The target is an OmpH family outer membrane protein from Undibacterium.

Target sequence: MNVSRFIRNVVFCVGGLSSAGFASAQDIRVAFFNSDRVMKESGALKVAEAKIDSEFAKQKKELQDISVKIKTLADRLDRESASLSDAERLRRQRELTDLDQDFKRKQRIYNEDFNLRRNEEVDAFIEKARKTIRQIAEQEKYDIVVQDAVYYNARVDITDKVLKALTK

Starting minibinder: MSEHLSSSTKKRALEVLLRKAEEYGIPAEAFREEIVEEAIEELREEGYSEEELEDIEELLQESVANLIYVRAYLKFWA

This is the structural model for those sequences.
């Protein structure tokens, strides 16, 4: 059953016998919000990203330094390999292998911890946004709030209200 | 087509992008082009047309610098 059919049916029934009595049964109040705008314009995810970057700055620097070292040694080996003895090529290849293993171990730990922190911050933002939307809907008597619609009229769009409440 | 990418196509493309970026970890910022290229190749193997992939690539190039937004998008629509 869609909203327009429900509205017509209620009005028809009321208008037959008790036309004055049932205004509260006549309308379903629907709101829309643009989740992309809420995510991008609230600023909260940008602040969260900066916080996480600060928390992991040392680990990031260490991994970047190892990555640069690996690339430098690999490039040098490529340039010099024809002039090196077999023993020296093998020694340098073992050095690269050891460094790559150390990098991969540290990278795995870093990736797990960084992704956990990112997920925590995203979850906190989503929870706050959903709570804010619920509060607006309860205050303004919306029955449904949708975030995906083929069409919506600007009068049902609560995106700016959500943004104002989130940035308070 | 980028204006007309379906929600399911956009979601799948961003899922692949995020996974590729997370596999790179540090220094993902230095490898954004490679991350996008690897994501596109995986999506091509999944059967997306070259016309779709052109629109997807534009989306991914814009998204790879903003992975926290990608994660939020995927969670909000989950």
């Amino acid at each position: 059953m869609n909203v327009s059919r429900f509205i017509r049916n209620v009005v028809f029934c009321v208008g037959g016998l008790s036309s004055a009595g049932f205004a509260s049964a006549q309308d379903i109040r629907v709101a829309f919000f643009n989740s992309d705008r809420v995510m991008k314009e609230s600023g909260a995810l940008k602040v969260a990203e900066a916080k996480i970057d600060s928390e992991f700055a040392k680990q990031k620097k260490e991994l970047q330094d190892i990555s640069v070292k690996i690339k430098t040694l690999a490039d040098r080996l490529d340039r010099e390999s024809a002039s090196l003895s077999d023993a020296e090529r093998l020694r340098r290849q073992r050095e690269l292998t050891d460094l790559d293993q150390d990098f991969k171990r540290k990278q795995r730990i870093y990736n797990e911890d960084f992704n956990l922190r990112r997920n925590e911050e995203v979850d906190a933002f989503i929870e706050k946004a959903r709570k804010t939307i619920r509060q607006i809907a309860e205050q303004e008597k919306y029955d449904i709030v949708v975030q995906d619609a083929v069409y919506y009229n600007a009068r049902v769009d609560i995106t700016d209200k959500v943004l104002k409440a989130l940035t308070k | 087509m980028s204006e007309h990418l379906s929600s399911s196509t956009k979601k799948r493309a961003l899922e692949v992008l995020l996974r590729k970026a997370e596999e790179y970890g540090i220094p993902a910022e230095a490898f954004r082009e490679e991350i996008v290229e690897e994501a596109i190749e995986e999506l091509r193997e999944e059967g997306y047309s070259e016309e779709e992939l052109e629109d997807i690539e534009e989306l991914l190039q814009e998204s790879v610098a903003n992975l926290i937004y990608v994660r939020a998008y995927l969670k909000f629509w989950a």

Every structure and outcome here is a computed view of the interface, and none comes from a lab measurement.

## Step 1: I68P

Should the binder carry I68P, its predicted affinity falls sharply. I68, in the binder's fourth helix, nestles against the target's L45, A48, E49 and R118. With proline there, the model cannot place the binder reliably. Proline lacks a backbone NH and tends to kink helices, so it may damage both the local fit and the helix itself.

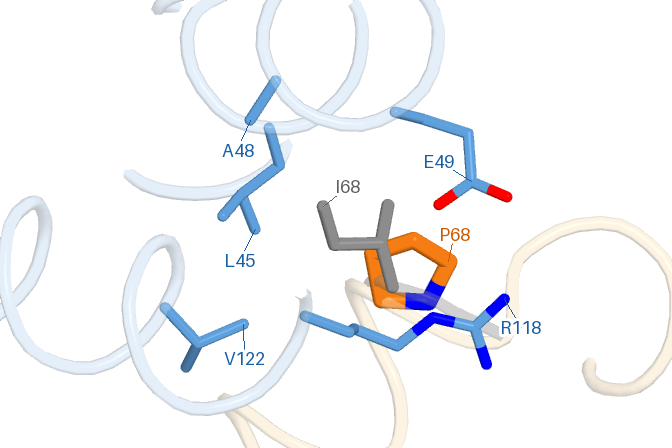
I68P near target L45, A48, E49 and R118, with the old side chain gray, the new one orange and target residues blue. Only one of the repeated predictions is pictured each time, with dashes for its possible hydrogen bonds; the description keeps to bonds found in a majority of the models.

## Step 2: I68Q

After I68Q, the binder is expected to lose affinity relative to the working design, still the starting sequence. Again no dependable binding mode emerges. Glutamine is comfortable in helices, so this loss suggests that the patch around target L45 and A48 also prefers a nonpolar partner.

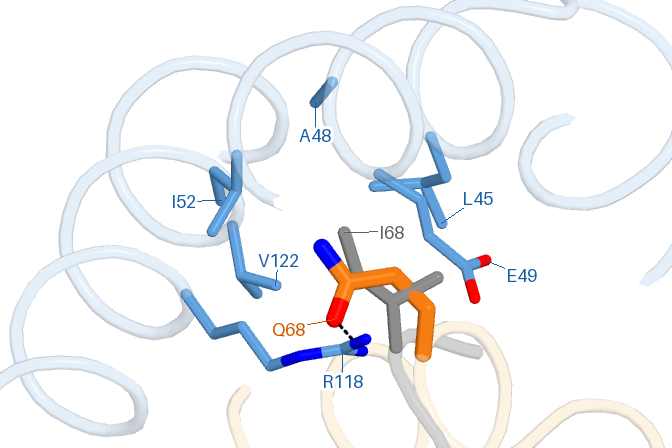
I68Q among target L45, A48, E49, I52 and R118.

## Step 3: L67Y

When L67Y is introduced, predicted binding declines steeply. The binder's L67, also in helix 4, only grazes target R118, yet tyrosine leaves the placement uncertain. So light a contact does not explain the loss, though a bulky ring might crowd the interface or the binder's own fold.

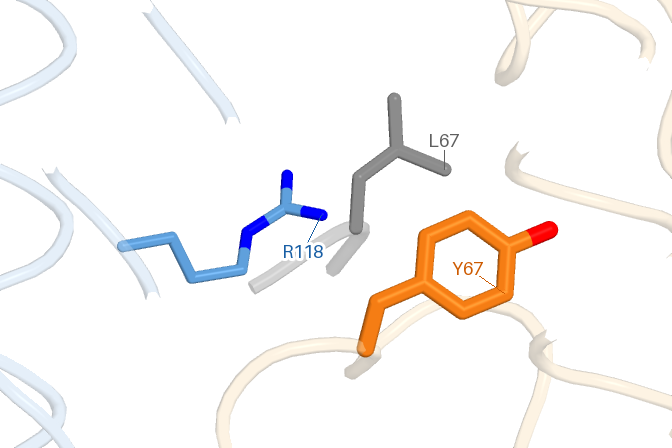
L67Y beside target R118.

## Step 4: R71A

The modelled interface after R71A is plausibly far more stable. In helix 4, the binder's R71 lies along target R118, N119 and V122 and hydrogen bonds to N119. Alanine keeps only the V122 contact, while the binder's A72 loses its own touch on that valine.

Fewer contacts can evidently make a better design. The arginine may have been costly because it put a long, flexible, positive side chain beside the target's positive R118, whereas alanine is compact and favors the helix. R71A joins the working design.

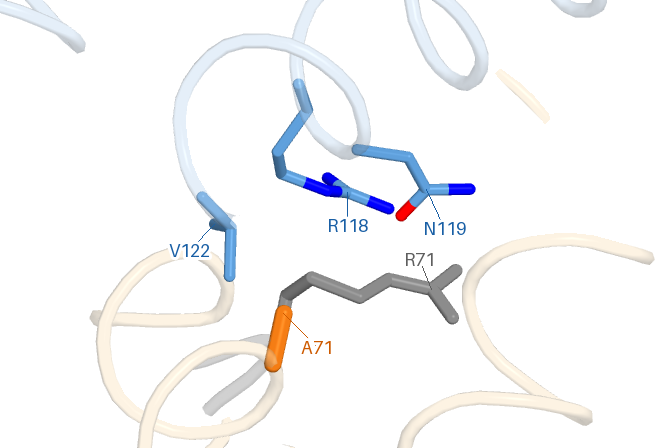
R71A next to target R118, N119 and V122.

## Step 5: Y73I

With Y73I, the binder's affinity is predicted to drop substantially. Its Y73 rests on target M39, and isoleucine keeps that contact while adding target S35.

The rest of helix 4 resettles, however. Binder I68 leaves target L45, K75 leaves target I126, and A72 regains target V122. The backbone hydrogen bond from binder F76 switches from target Q147 to R130. A branched side chain may seat the helix less well than a flat ring, so tyrosine stays.

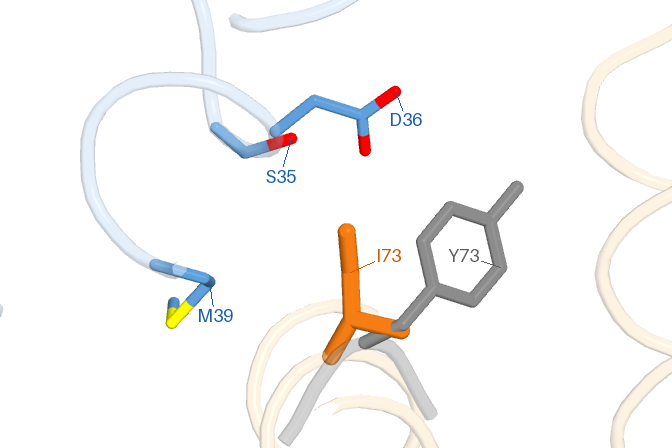
Y73I near target S35, D36 and M39.

## Step 6: F76D

After F76D, the binder shows a large computed loss of affinity. In the working design, F76 sits near the end of helix 4 in a mostly nonpolar pocket formed by target F33, S35, M39, F125, I126 and A129, and its backbone hydrogen bonds to target Q147. The aspartate variant finds no convincing fit. A small charged group would leave that pocket underfilled and be costly to bury.

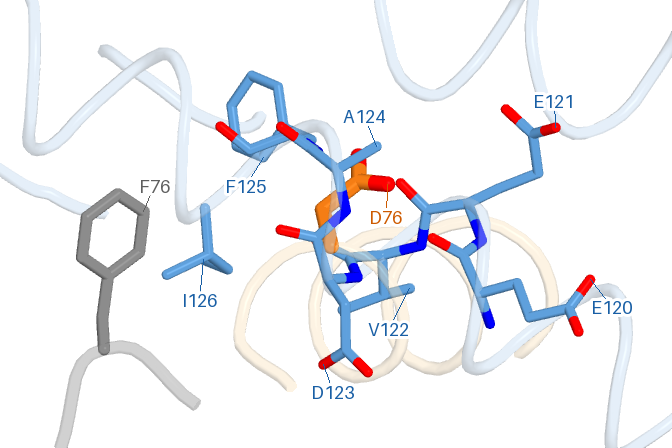
F76D overlaid on the earlier design's pose, with target residues E120 through I126.

## Step 7: L67V

When L67V goes into the working design, predicted binding holds about steady. Like leucine, valine just brushes target R118. Binder I68 trades target A48 for V122, A72 loses target L45, and the salt bridge from binder E29 to target K60 disappears.

Position 67 thus seems to tolerate a smaller aliphatic residue much better than a large aromatic one. With no clear gain, leucine stays.

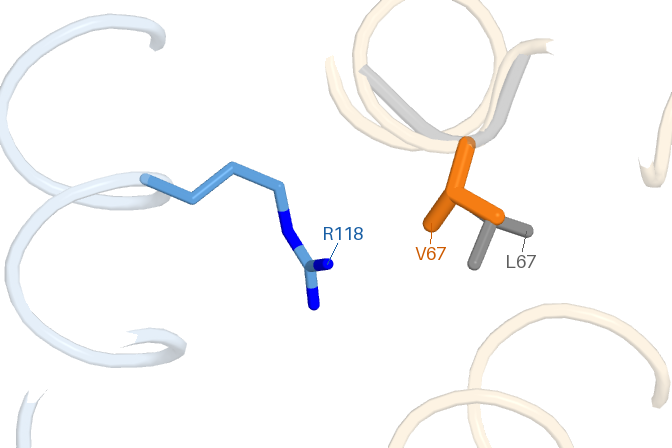
L67V beside target R118.

## Step 8: F76Y

The predicted interface after F76Y is plausibly much less stable. Tyrosine adds only a hydroxyl to the ring that fills the pocket by target F33, F125 and I126, but the binder's position becomes unresolved. The pocket may have neither room nor a hydrogen bonding partner for that group.

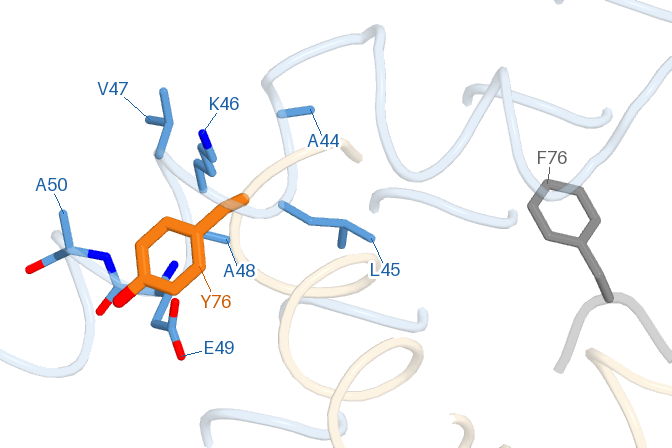
F76Y overlaid on the earlier design's pose, with target residues A44 through A50.

## Step 9: Y69R

Should the binder carry Y69R, its affinity is expected to fall. Y69, in helix 4, covers target M39, K40 and L45. Arginine retains M39 and K40 but gives up L45, and the backbone of binder K75 loses a hydrogen bond to target R130. The long arginine stem probably replaces only part of the ring's surface, while bringing positive charge near a target lysine.

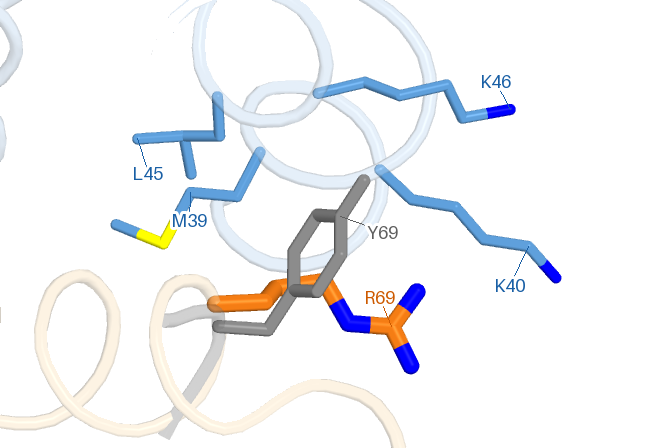
Y69R alongside target M39, K40, L45 and K46.

## Step 10: Y69A

After Y69A, the binder suffers a major loss in predicted affinity. A methyl group can cover little of the target's M39, K40 and L45, and the model no longer settles on a binding mode. Alanine fares worse than arginine here, which suggests that side chain size matters.

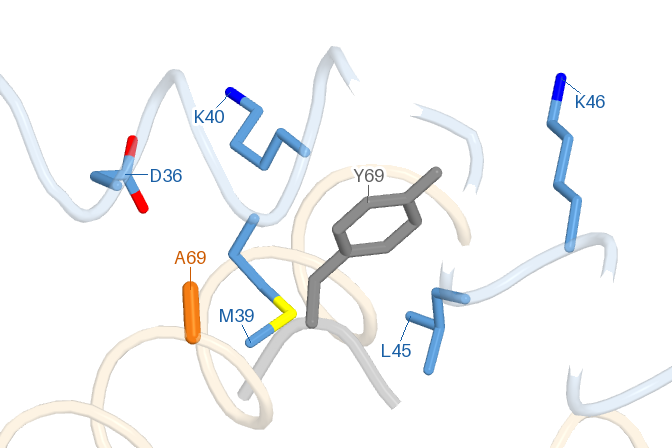
Y69A near target D36, M39, K40, L45 and K46.

## Step 11: P27E

When P27E is introduced, modelled binding improves. P27, at the start of the binder's second helix, makes no consistent contact with the target. Glutamate leans against target L63 and hydrogen bonds to Q107.

The neighboring residues adjust too. Binder I26 picks up target F56 and Q59, and the backbone of binder Y24 gains a hydrogen bond to target N111, although binder E22 loses its salt bridge to target R118. Glutamate's reach and polar tip plausibly help seat this region, and removing proline may also free the backbone. The working design now carries R71A and P27E.

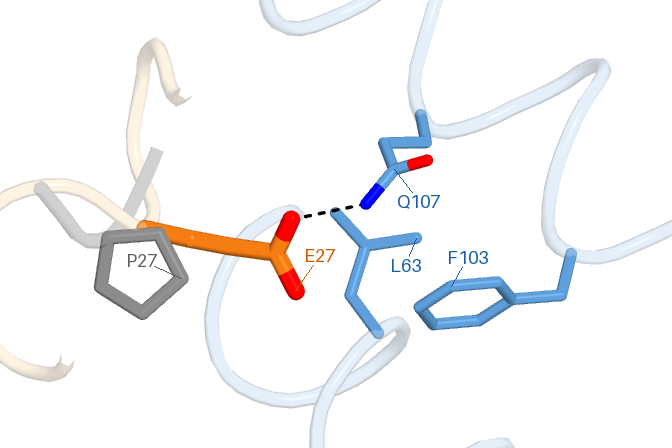
P27E facing target L63, F103 and Q107.

## Step 12: E22G

After E22G, the computed interface is plausibly far weaker. E22, in the binder's first helix, lies against target N115 and hydrogen bonds to it through the backbone. With glycine, the complex has no trustworthy arrangement. Glycine could still make a backbone bond, so the likelier costs are the missing side chain and a floppier helix.

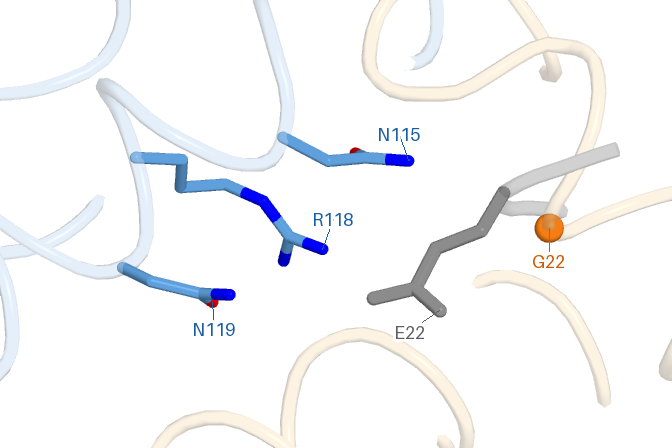
E22G near target N115, R118 and N119.

## Step 13: Y73H

If the binder carries Y73H, its predicted affinity falls a long way. Histidine replaces the tyrosine on target M39 with a smaller, more polar ring, and the binder cannot be placed with any certainty. Together with Y73I, this suggests that neither a ring nor a nonpolar surface alone is enough, and that tyrosine's larger aromatic face matters.

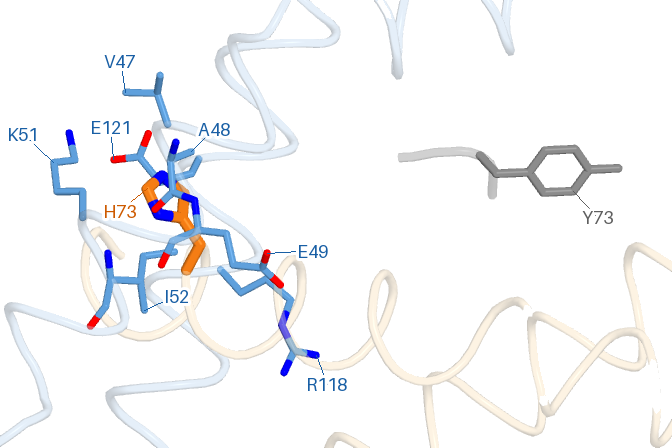
Y73H overlaid on the earlier design's pose, with target A48, E49, I52, R118 and E121 among the residues drawn.

## Step 14: I26E

After I26E, a large loss of affinity is predicted. I26, in the loop between the binder's first two helices, tucks among target F56, Q59, K60, L63, Y110 and F114, with a backbone hydrogen bond to target N111. The glutamate variant yields no reliable complex. Even with K60 nearby, a carboxylate is probably a poor match for this aromatic and aliphatic pocket.

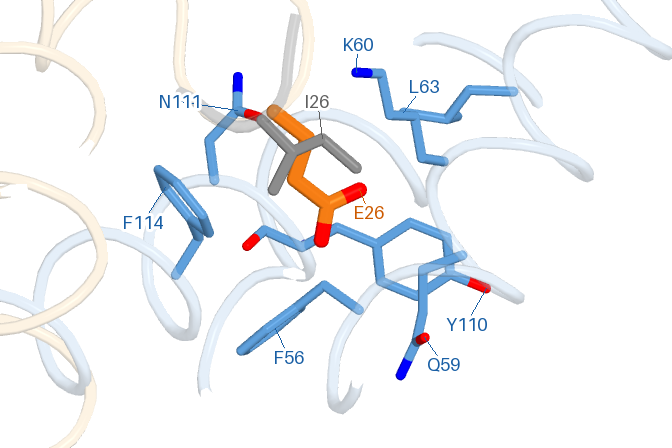
I26E overlaid on the earlier design's pose, with target F56, Q59, K60, L63, Y110, N111 and F114.

## Step 15: E27S

When E27S enters the working design, binding is expected to decline. Serine only skims target Q107, giving up glutamate's hydrogen bond there and its contact with target L63. Binder I26 leaves target F56, and the backbone bonds from binder E22 and Y24 to target N115 and N111 vanish.

The binder gains an S7 hydrogen bond to target D148, an E22 salt bridge to target R118 and an I26 contact with target Q107, but these do not compensate. Serine is also free of proline's constraint, so glutamate's side chain itself appears to contribute.

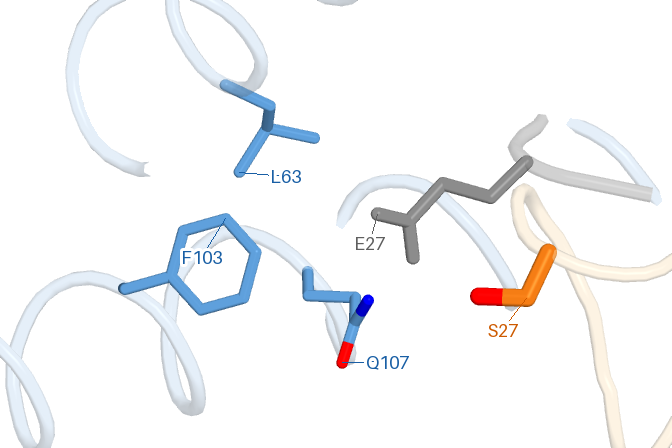
E27S facing target L63, F103 and Q107.

## Step 16: G25N

The interface predicted after G25N is plausibly much less stable. The binder's loop residue G25 sits lightly against target N111, F114 and N115. Asparagine presses against target Q107 and N111 and hydrogen bonds to the Q107 backbone.

As with E27S, binder S7 bonds to target D148 and E22 pairs with target R118, while the backbone bonds to target N111 and N115 and the I26 contact with target F56 are lost. A side chain here may push the loop out of its preferred seat.

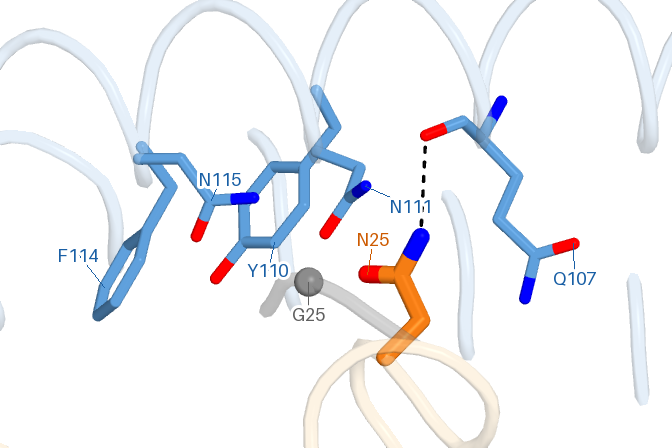
G25N near target Q107, Y110, N111, F114 and N115.

## Step 17: Y69T

With Y69T, the binder's modelled affinity drops steeply. In the current working design, Y69 lies over target M39 and K40, and threonine leaves the docking in doubt. Like alanine, it is probably too short to cover them, and its branching is also unfavorable in a helix.

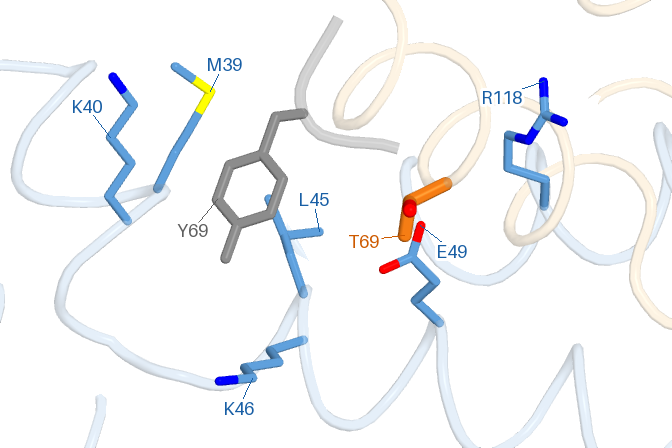
Y69T overlaid on the earlier design's pose, with target M39, K40, L45, K46, E49 and R118.

## Step 18: F76L

After F76L, the binder shows a heavy loss in predicted affinity. It shifts on the target, and leucine makes no lasting contact in place of phenylalanine's pocket. Binder I68 and A71 come away from target V122, and binder Y24 loses its backbone bond to target N111. Being nonpolar is apparently not sufficient, as aspartate, tyrosine and leucine all fall far short of phenylalanine.

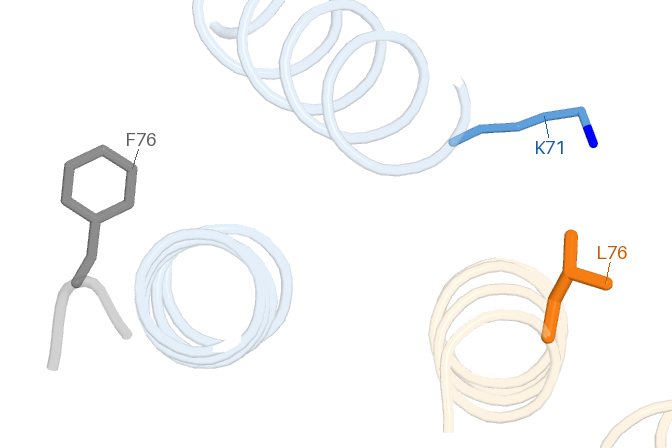
F76L with the old binder laid onto the new pose, and target K71 drawn.

## What the predictions favor

The best design carries R71A and P27E. It is predicted to bind far better than the starting sequence, and its modelled interface is well defined.

Final sequence: MSEHLSSSTKKRALEVLLRKAEEYGIEAEAFREEIVEEAIEELREEGYSEEELEDIEELLQESVANLIYVAAYLKFWA

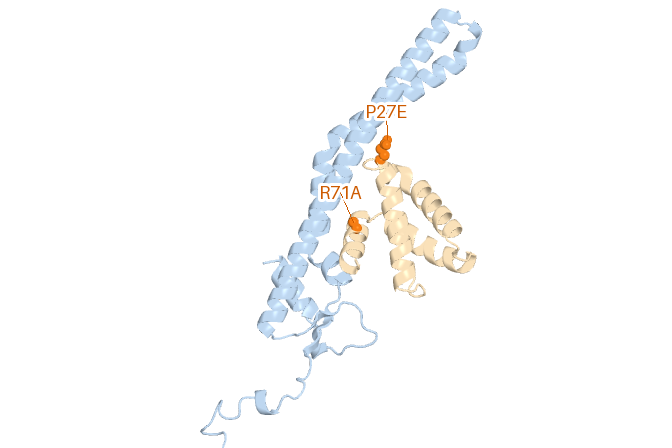
The final complex, with the target pale blue, the binder pale orange and the side chains that differ from the start as orange spheres.

The predictions favor a binder anchored in two regions. Along helix 4, they call for phenylalanine at 76 in the pocket by target F33, F125 and I126, nonpolar isoleucine at 68 against target L45 and A48, and large tyrosine rings at 69 and 73 over target M39. Position 71, near target R118 and V122, does better with alanine than arginine, and 67 accepts leucine or valine. Binder K75 adds a salt bridge to target D123 and W77 rests by target Q147 and D148, though neither was varied.

Around the first loop, they favor nonpolar isoleucine at 26 among target F56, L63, Y110 and F114, with glycine at 25. Glutamate at 27 reaches target Q107, and glutamate at 22 lies against target N115.

The things to avoid are charge in either nonpolar pocket, proline at 68, glycine at 22, smaller residues in place of the aromatic ones, and added bulk at 25, 67 or 76. A new contact is no guarantee of better predicted binding, especially when it unseats its neighbors.